User: The target is a cupin domain-containing protein from Bacillota, possibly just one domain of it: MTNPNRNFELFKVEVKPHCEYNSDGHAPKTQEYILVARGELTIQLATGKYVLKEGDSIHFDCYLPHIFINHLDTMLEFTDIIYYL

The starting binder is a nanobody, numbered sequentially: QVQLQESGGGLVQTGGSLRLSCKASGRTSRIDGMAWSRQAPGKQREFVASIDFEDSYPYYSGSVKGRFTVSRDNAKETVYLQMNDLKPEDSAVYYCAAIILIASGSHGRLEYYWGRGTQVTVSS

A model of the two together, with the target as the first chain:
């Protein structure tokens, strides 16, 4: 869901078992919010690894490289909001 | 909360070397890792290198891999960036960052603390 006159994008992301999704980062002053809807998300940042369970959320600057990883045997679903300042 | 001070920048010829330092002070016991970024005039800030404080694992951007080395002093909240084989395109202000996870219930926020930067200028 996108609108050229708004300062955010909202995605529903699905990651199959044992798959990953790589992000090289975004423009400066870009924020990212993640809310896990189903499964367990591992976020690998260049400076650390964070595990989010169903219902957990995290907010971070997304200009640094990050990887979304599903280490489990079940589907991972999360909401990803990218907010441009 | 966390203050960062970069040092070691300067003017160097192509092919030369510099070593940058970043010292963290304040509430440093919760730092998850530290990173180096750089910004050249007219360009966006870009990731250079980082080090994870749990196992001291380094990570590098493709443009600096093999030339730059990040390291951490075990006894101090200090990280270094050894820059070898410097090129004119490495000229930039180099910024240090420290990353801390702030958690409240099921919500987390990665807090980034940035230094003021140190200028590196590589002459041809």
């Amino acid at each position: 869901m996108t609108n050229p006159n708004r300062n955010f994008e909202l995605f529903k992301v699905e990651v199959k078992p044992h798959c990953e999704y790589n992000s090289d980062g975004h423009a400066p002053k870009t924020q990212e919010y993640i809310l896990v809807a189903r499964g367990e998300l591992t976020i690998q940042l260049a400076t650390g690894k964070y595990v989010l369970k169903e219902g957990d959320s995290i907010h971070f600057d997304c200009y640094l490289p990050h990887i979304f990883i599903n280490h489990l045997d079940t589907m991972l679903e999360f909401t990803d909001i990218i907010y441009y300042l | 909360q966390v203050q960062l001070q970069e040092s070691g920048g300067g003017l160097v010829q192509t092919g030369g070397s510099l070593r940058l330092s970043c010292k963290a002070s304040g509430r440093t016991s919760r730092i998850d890792g530290m990173a180096w970024s750089r910004q050249a005039p007219g360009k966006q800030r870009e990731f250079v290198a980082s080090i994870d404080f749990e196992d001291s694992y380094p990570y590098y951007s493709g443009s600096v891999k093999g030339r730059f080395t990040v390291s951490r002093d075990n006894a101090k909240e200090t990280v270094y960036l050894q820059m070898n084989d410097l090129k004119p395109e490495d000229s930039a202000v180099y910024y240090c960052a420290a990353i801390i996870l702030i958690a409240s219930g099921s919500h987390g926020r990665l807090e980034y603390y940035w230094g003021r930067g140190t200028q590196v200028t590589v002459s041809s």

Where is the site?

Expert: It spans the target's strands and loops around Q44 to Y50 and E54 to I67, plus P28. All structures and binding effects here are computed estimates that only experiments could confirm.

User: Does binding get worse or better with S50M/L110Q?

Expert: Much worse, the prediction says, with no reliable pose. Binder S50 normally hydrogen-bonds to target A46's backbone, and L110 rests on target L45, Y50 and F60. Methionine may crowd the first spot, while polar glutamine may suit the hydrophobic second poorly.

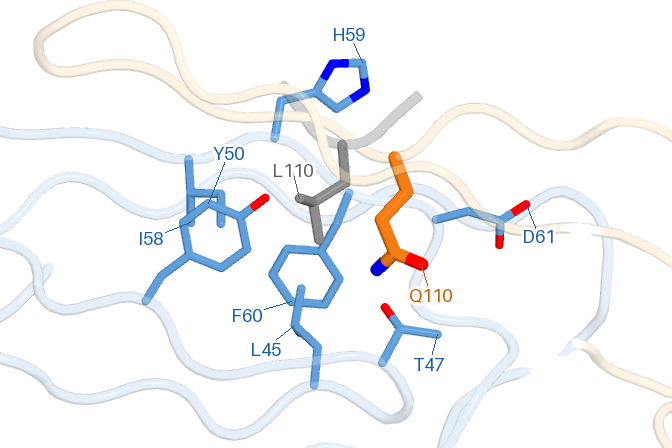
L110Q near target L45, Y50 and F60, with the old side chain gray, the new orange and the target blue. Throughout, dashed lines are the polar contacts of just the one model drawn; some don't hold up in repeat predictions, and the text doesn't count them.

User: Y59W/R109E: keep or toss?

Expert: Keep; predicted binding improves, making this the working design. In CDR2, tyrosine touches only target A46, whereas the broader tryptophan also covers Q44, L45, P65 and I67. In CDR3, glutamate adds a hydrogen bond to target H59. Either could be responsible.

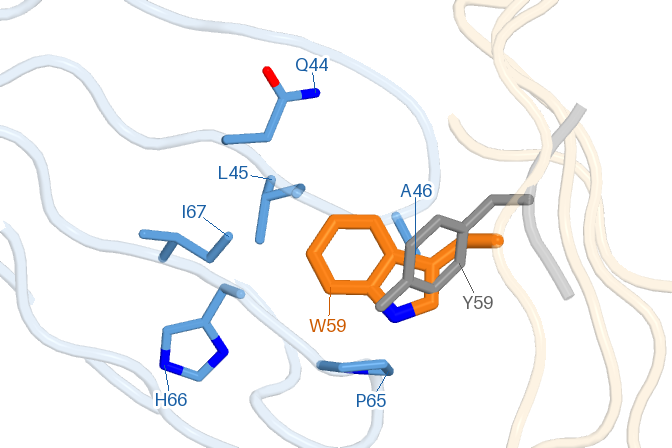
Y59W beside target Q44, A46, P65 and I67.

User: Tell me plainly whether M34D/E109Y/Y112W helps or harms.

Expert: It harms predicted binding, and the pose becomes uncertain. Binder M34 only grazes target T47, but the other mutations replace side chains that hydrogen-bond to target H59 and D61.

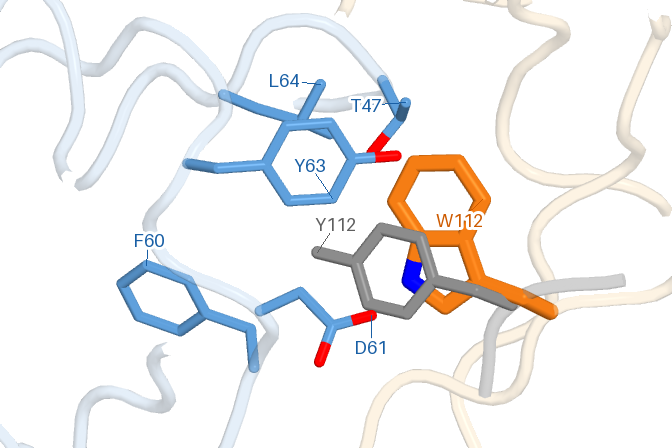
Y112W near target D61, Y63 and L64.

User: If we introduce D52V/W59F/G108L, should we expect improvement?

Expert: Yes, improvement is expected, and this becomes the working design. V52 extends its contact from target T47 to G48. L108 keeps glycine's backbone bonds to target S57 and H59 while adding hydrophobic contact with L52 and I58. These gains may outweigh F59's smaller footprint.

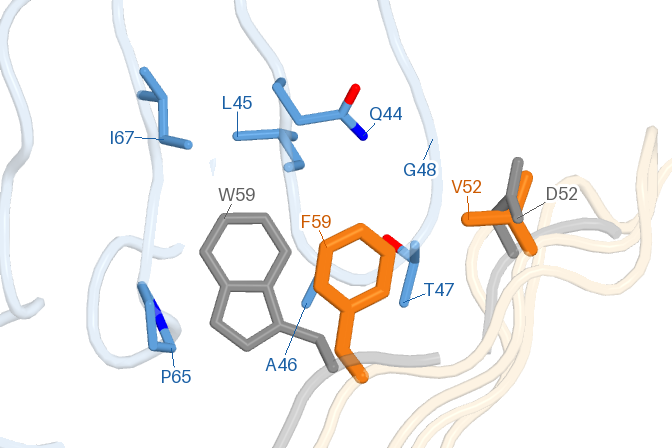
W59F and D52V near target Q44, A46, T47 and G48.

User: Is S50Y/E109Y/Y112A better or worse?

Expert: Much worse, most likely; no dependable pose emerges. The side chains bonding to target A46, H59 and D61 all change together, and tyrosine may not fit where serine does.

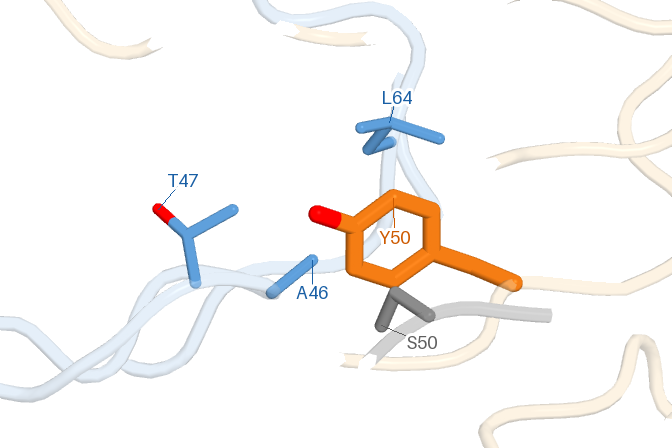
S50Y near target A46, T47 and L64.

User: Keep or toss V52I/S106R/L108I?

Expert: Toss; modelled binding drops sharply. R106 reaches target E54 and G55, but binder I52 loses steady contact and I108 leaves target L52. Hydrogen bonds to target A46, Y50 and Y63 also vanish, suggesting a wider disturbance.

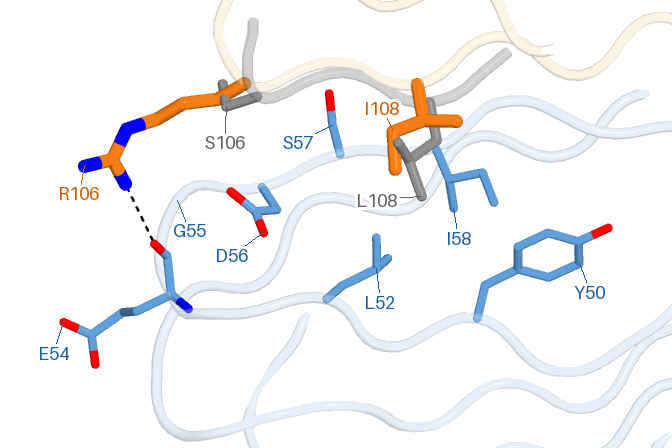
L108I and S106R near target L52, E54, G55 and I58.

User: Does G33R/F59I/L108W/L110R help or harm?

Expert: It harms greatly in the prediction, which finds no trustworthy pose. Arginine replaces a glycine beside target T47 and a leucine against Y50 and F60. Crowding and buried charge are plausible, but four mutations blur the cause.

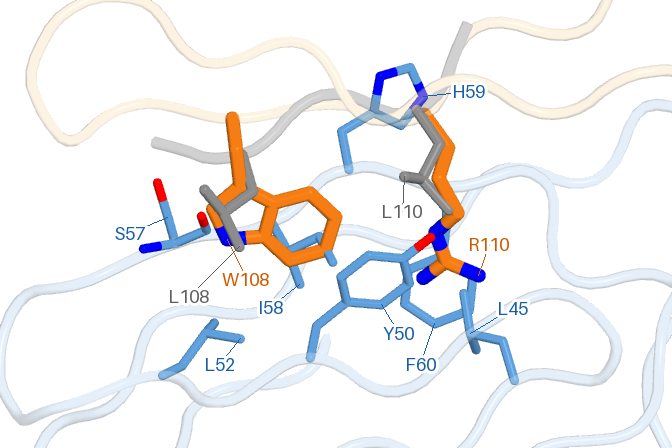
L110R and L108W laid onto the earlier design's pose, near target Y50, I58 and F60.

User: Should we expect gains from G33A/H107R/L108R/Y112N?

Expert: No, expect no meaningful change. R108 trades contact with target L52 for a salt bridge to D56 and a bond to V51's backbone. A33 touches target T47, and N112 bonds to D61 and Y63. Perhaps offsetting this, R107 loses histidine's hold on target S57 to H59, and binder D32's bond to target Y50 goes. The working design stays.

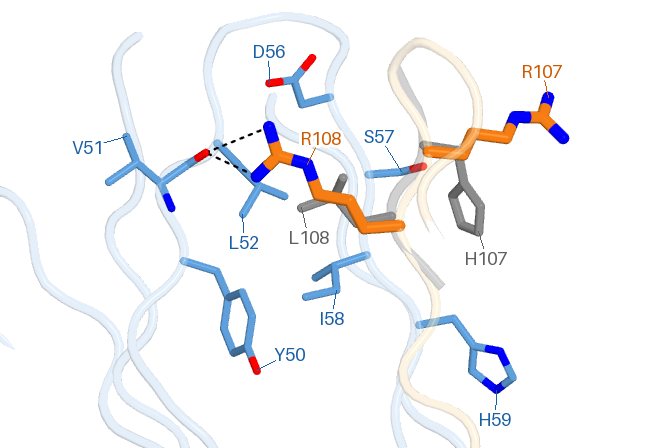
L108R and H107R near target V51, D56, S57 and H59.

User: Which way does binding go with I99Y/E109D?

Expert: Worse, most likely. Y99 adds a bond to target T47's backbone, and D109 still bonds to H59. However, binder D32, S50 and V52 lose contacts with target Y50, A46 and G48, so the larger ring may displace its neighbors.

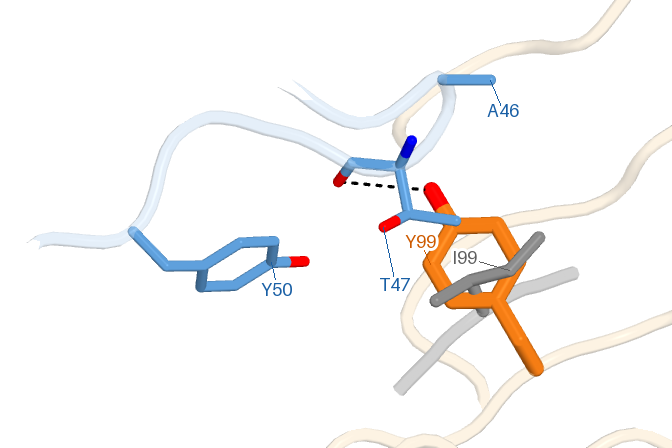
I99Y near target A46, T47 and Y50.

User: S50V/V52S/E109L: keep or toss?

Expert: Toss; predicted binding falls steeply, without a credible pose. Valine and leucine cannot make the side-chain bonds to target A46 and H59, and serine offers T47 and G48 less nonpolar surface.

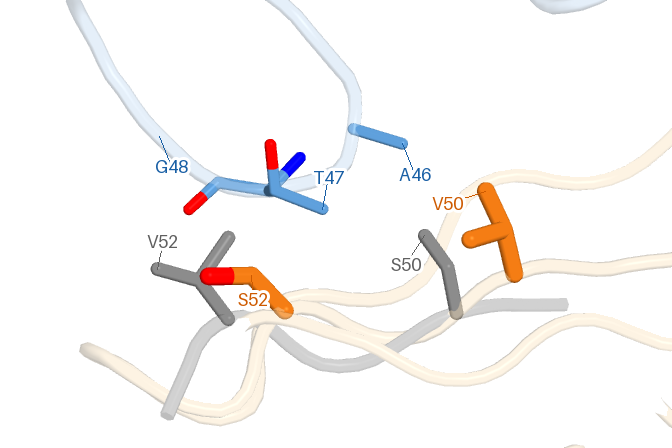
S50V and V52S near target A46, T47 and G48.

User: Plainly, does F59E/I99V/L108F/L110H help?

Expert: It is predicted to harm badly, leaving the pose unresolved. Polar side chains replace hydrophobic ones against target A46 and against Y50 and F60, which may spoil both patches. The other mutations could contribute too.

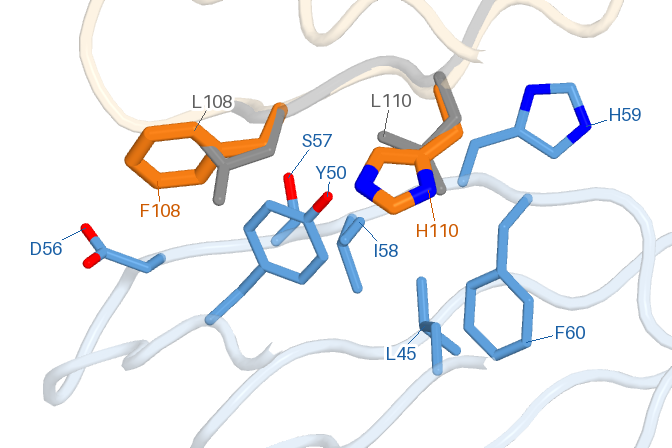
L108F and L110H near target Y50, I58 and F60.

User: Would V52W/L101V/L108F/Y112A improve the binder?

Expert: No, expect a large decline and no settled pose. Rings may be too bulky beside target T47 and I58, while the shortened side chains may no longer reach Y50 and D61.

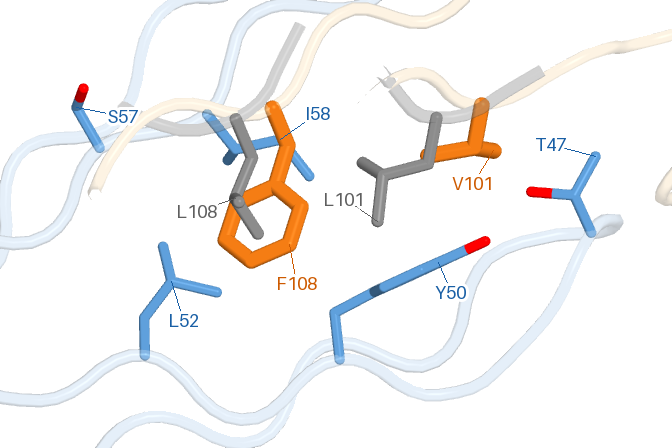
L108F and L101V near target Y50, L52 and I58.

User: Better or worse with D32N/L108S/Y112D?

Expert: Most likely neither, so the working design stands. N32 keeps the bond to target Y50, and S108 retains the backbone pairing but loses target L52. D112 puts like charge near target D61, perhaps balanced by a new backbone bond from binder G33 to target T47.

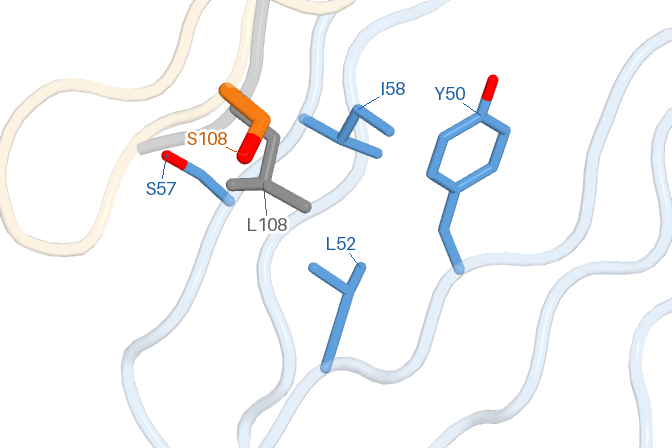
L108S near target L52, S57 and I58.

User: Do we keep D32Y/E109D/L110A?

Expert: Toss it; computed binding is far worse, with no convincing pose. Alanine probably leaves a gap against target Y50 and F60, and D32Y replaces another partner of Y50.

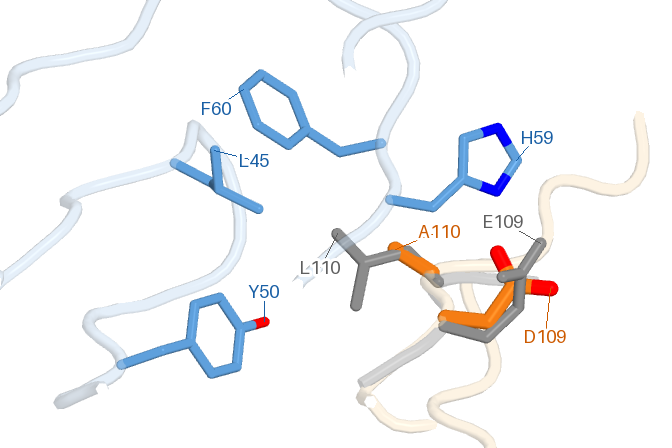
L110A and E109D near target Y50, H59 and F60.

User: Does G33A/S56D/S106R/L108I help or harm?

Expert: It harms, by prediction. R106 gains a salt bridge to target D56, A33 touches T47, and I108 keeps leucine's contacts. Binder position 56 stays off the interface. Lost contacts from binder D32 to target Y50 and binder S50 to target A46 may explain the decline.

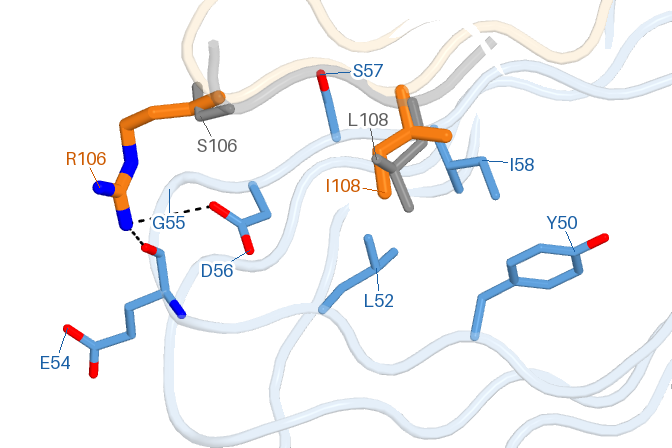
L108I and S106R near target E54, D56 and I58.

User: If we introduce L108I/Y112N, is improvement likely?

Expert: No, expect a decline. I108 preserves its contacts and N112 still bonds to target D61. Binder D32 and S37 lose bonds to target Y50 and Y63, but that also happens in a neutral variant, so the contacts leave this unexplained.

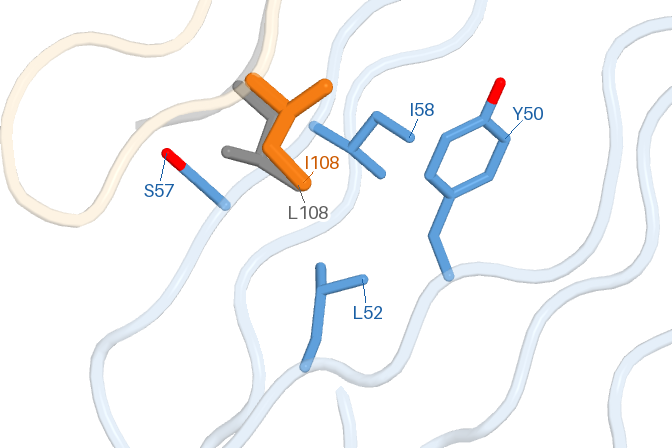
L108I near target L52, S57 and I58.

User: Does F59W/L101P/S106R/Y112N make binding worse or better?

Expert: Much better, most likely, and it becomes the working design. W59 regains target L45, P65 and I67. R106 turns simple contact with target D56 into a salt bridge and bonds to E54's backbone. N112 switches from target D61 to Y63. P101 nearly leaves target Y50, yet binder G33, I99 and L110 gain contacts with target T47, L64 and I58. R106 and N112 also occur in poorer variants, so the combination may matter.

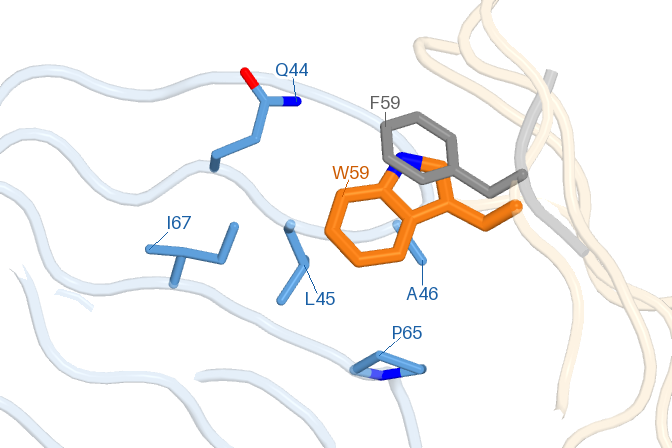
F59W beside target L45, A46, P65 and I67.

User: Which design is best overall?

Expert: That one, predicted to bind far better than the start, with a confidently modelled interface. It carries D52V/Y59W/L101P/S106R/G108L/R109E/Y112N: QVQLQESGGGLVQTGGSLRLSCKASGRTSRIDGMAWSRQAPGKQREFVASIVFEDSYPWYSGSVKGRFTVSRDNAKETVYLQMNDLKPEDSAVYYCAAIIPIASGRHLELENYWGRGTQVTVSS

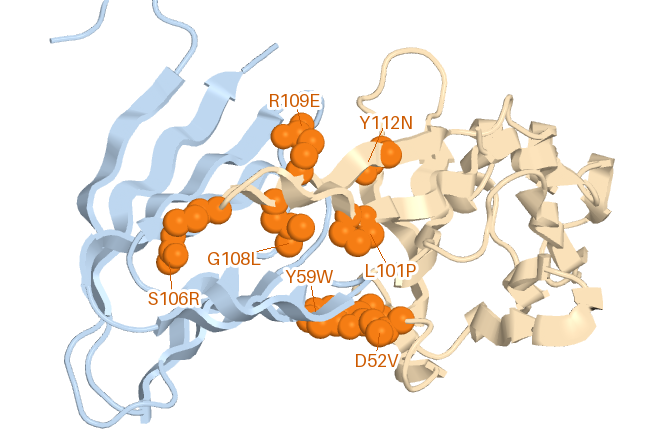
The final complex, with the target pale blue, the binder pale orange and changed side chains as orange spheres.

User: What does this target want from a binder?

Expert: The predictions favor a CDR3 whose backbone pairs with target S57 and H59 through positions 106, 108 and 110. Along it, they favor arginine at 106 by target D56, H107 and E109 bonding to target S57 and H59, and leucines at 108 and 110 against target Y50 and I58.

Around target A46 to G48, they favor small, polar serine at binder 50, valine at 52, isoleucine at 99 and an aromatic at 59, with tryptophan covering most. Binder D32 and N112 supply bonds to target Y50 and Y63.

Avoid replacing binder S50 or L110, or putting rings at 108, since every such variant is predicted far worse. Mutations always come in groups here, so these preferences remain inferences.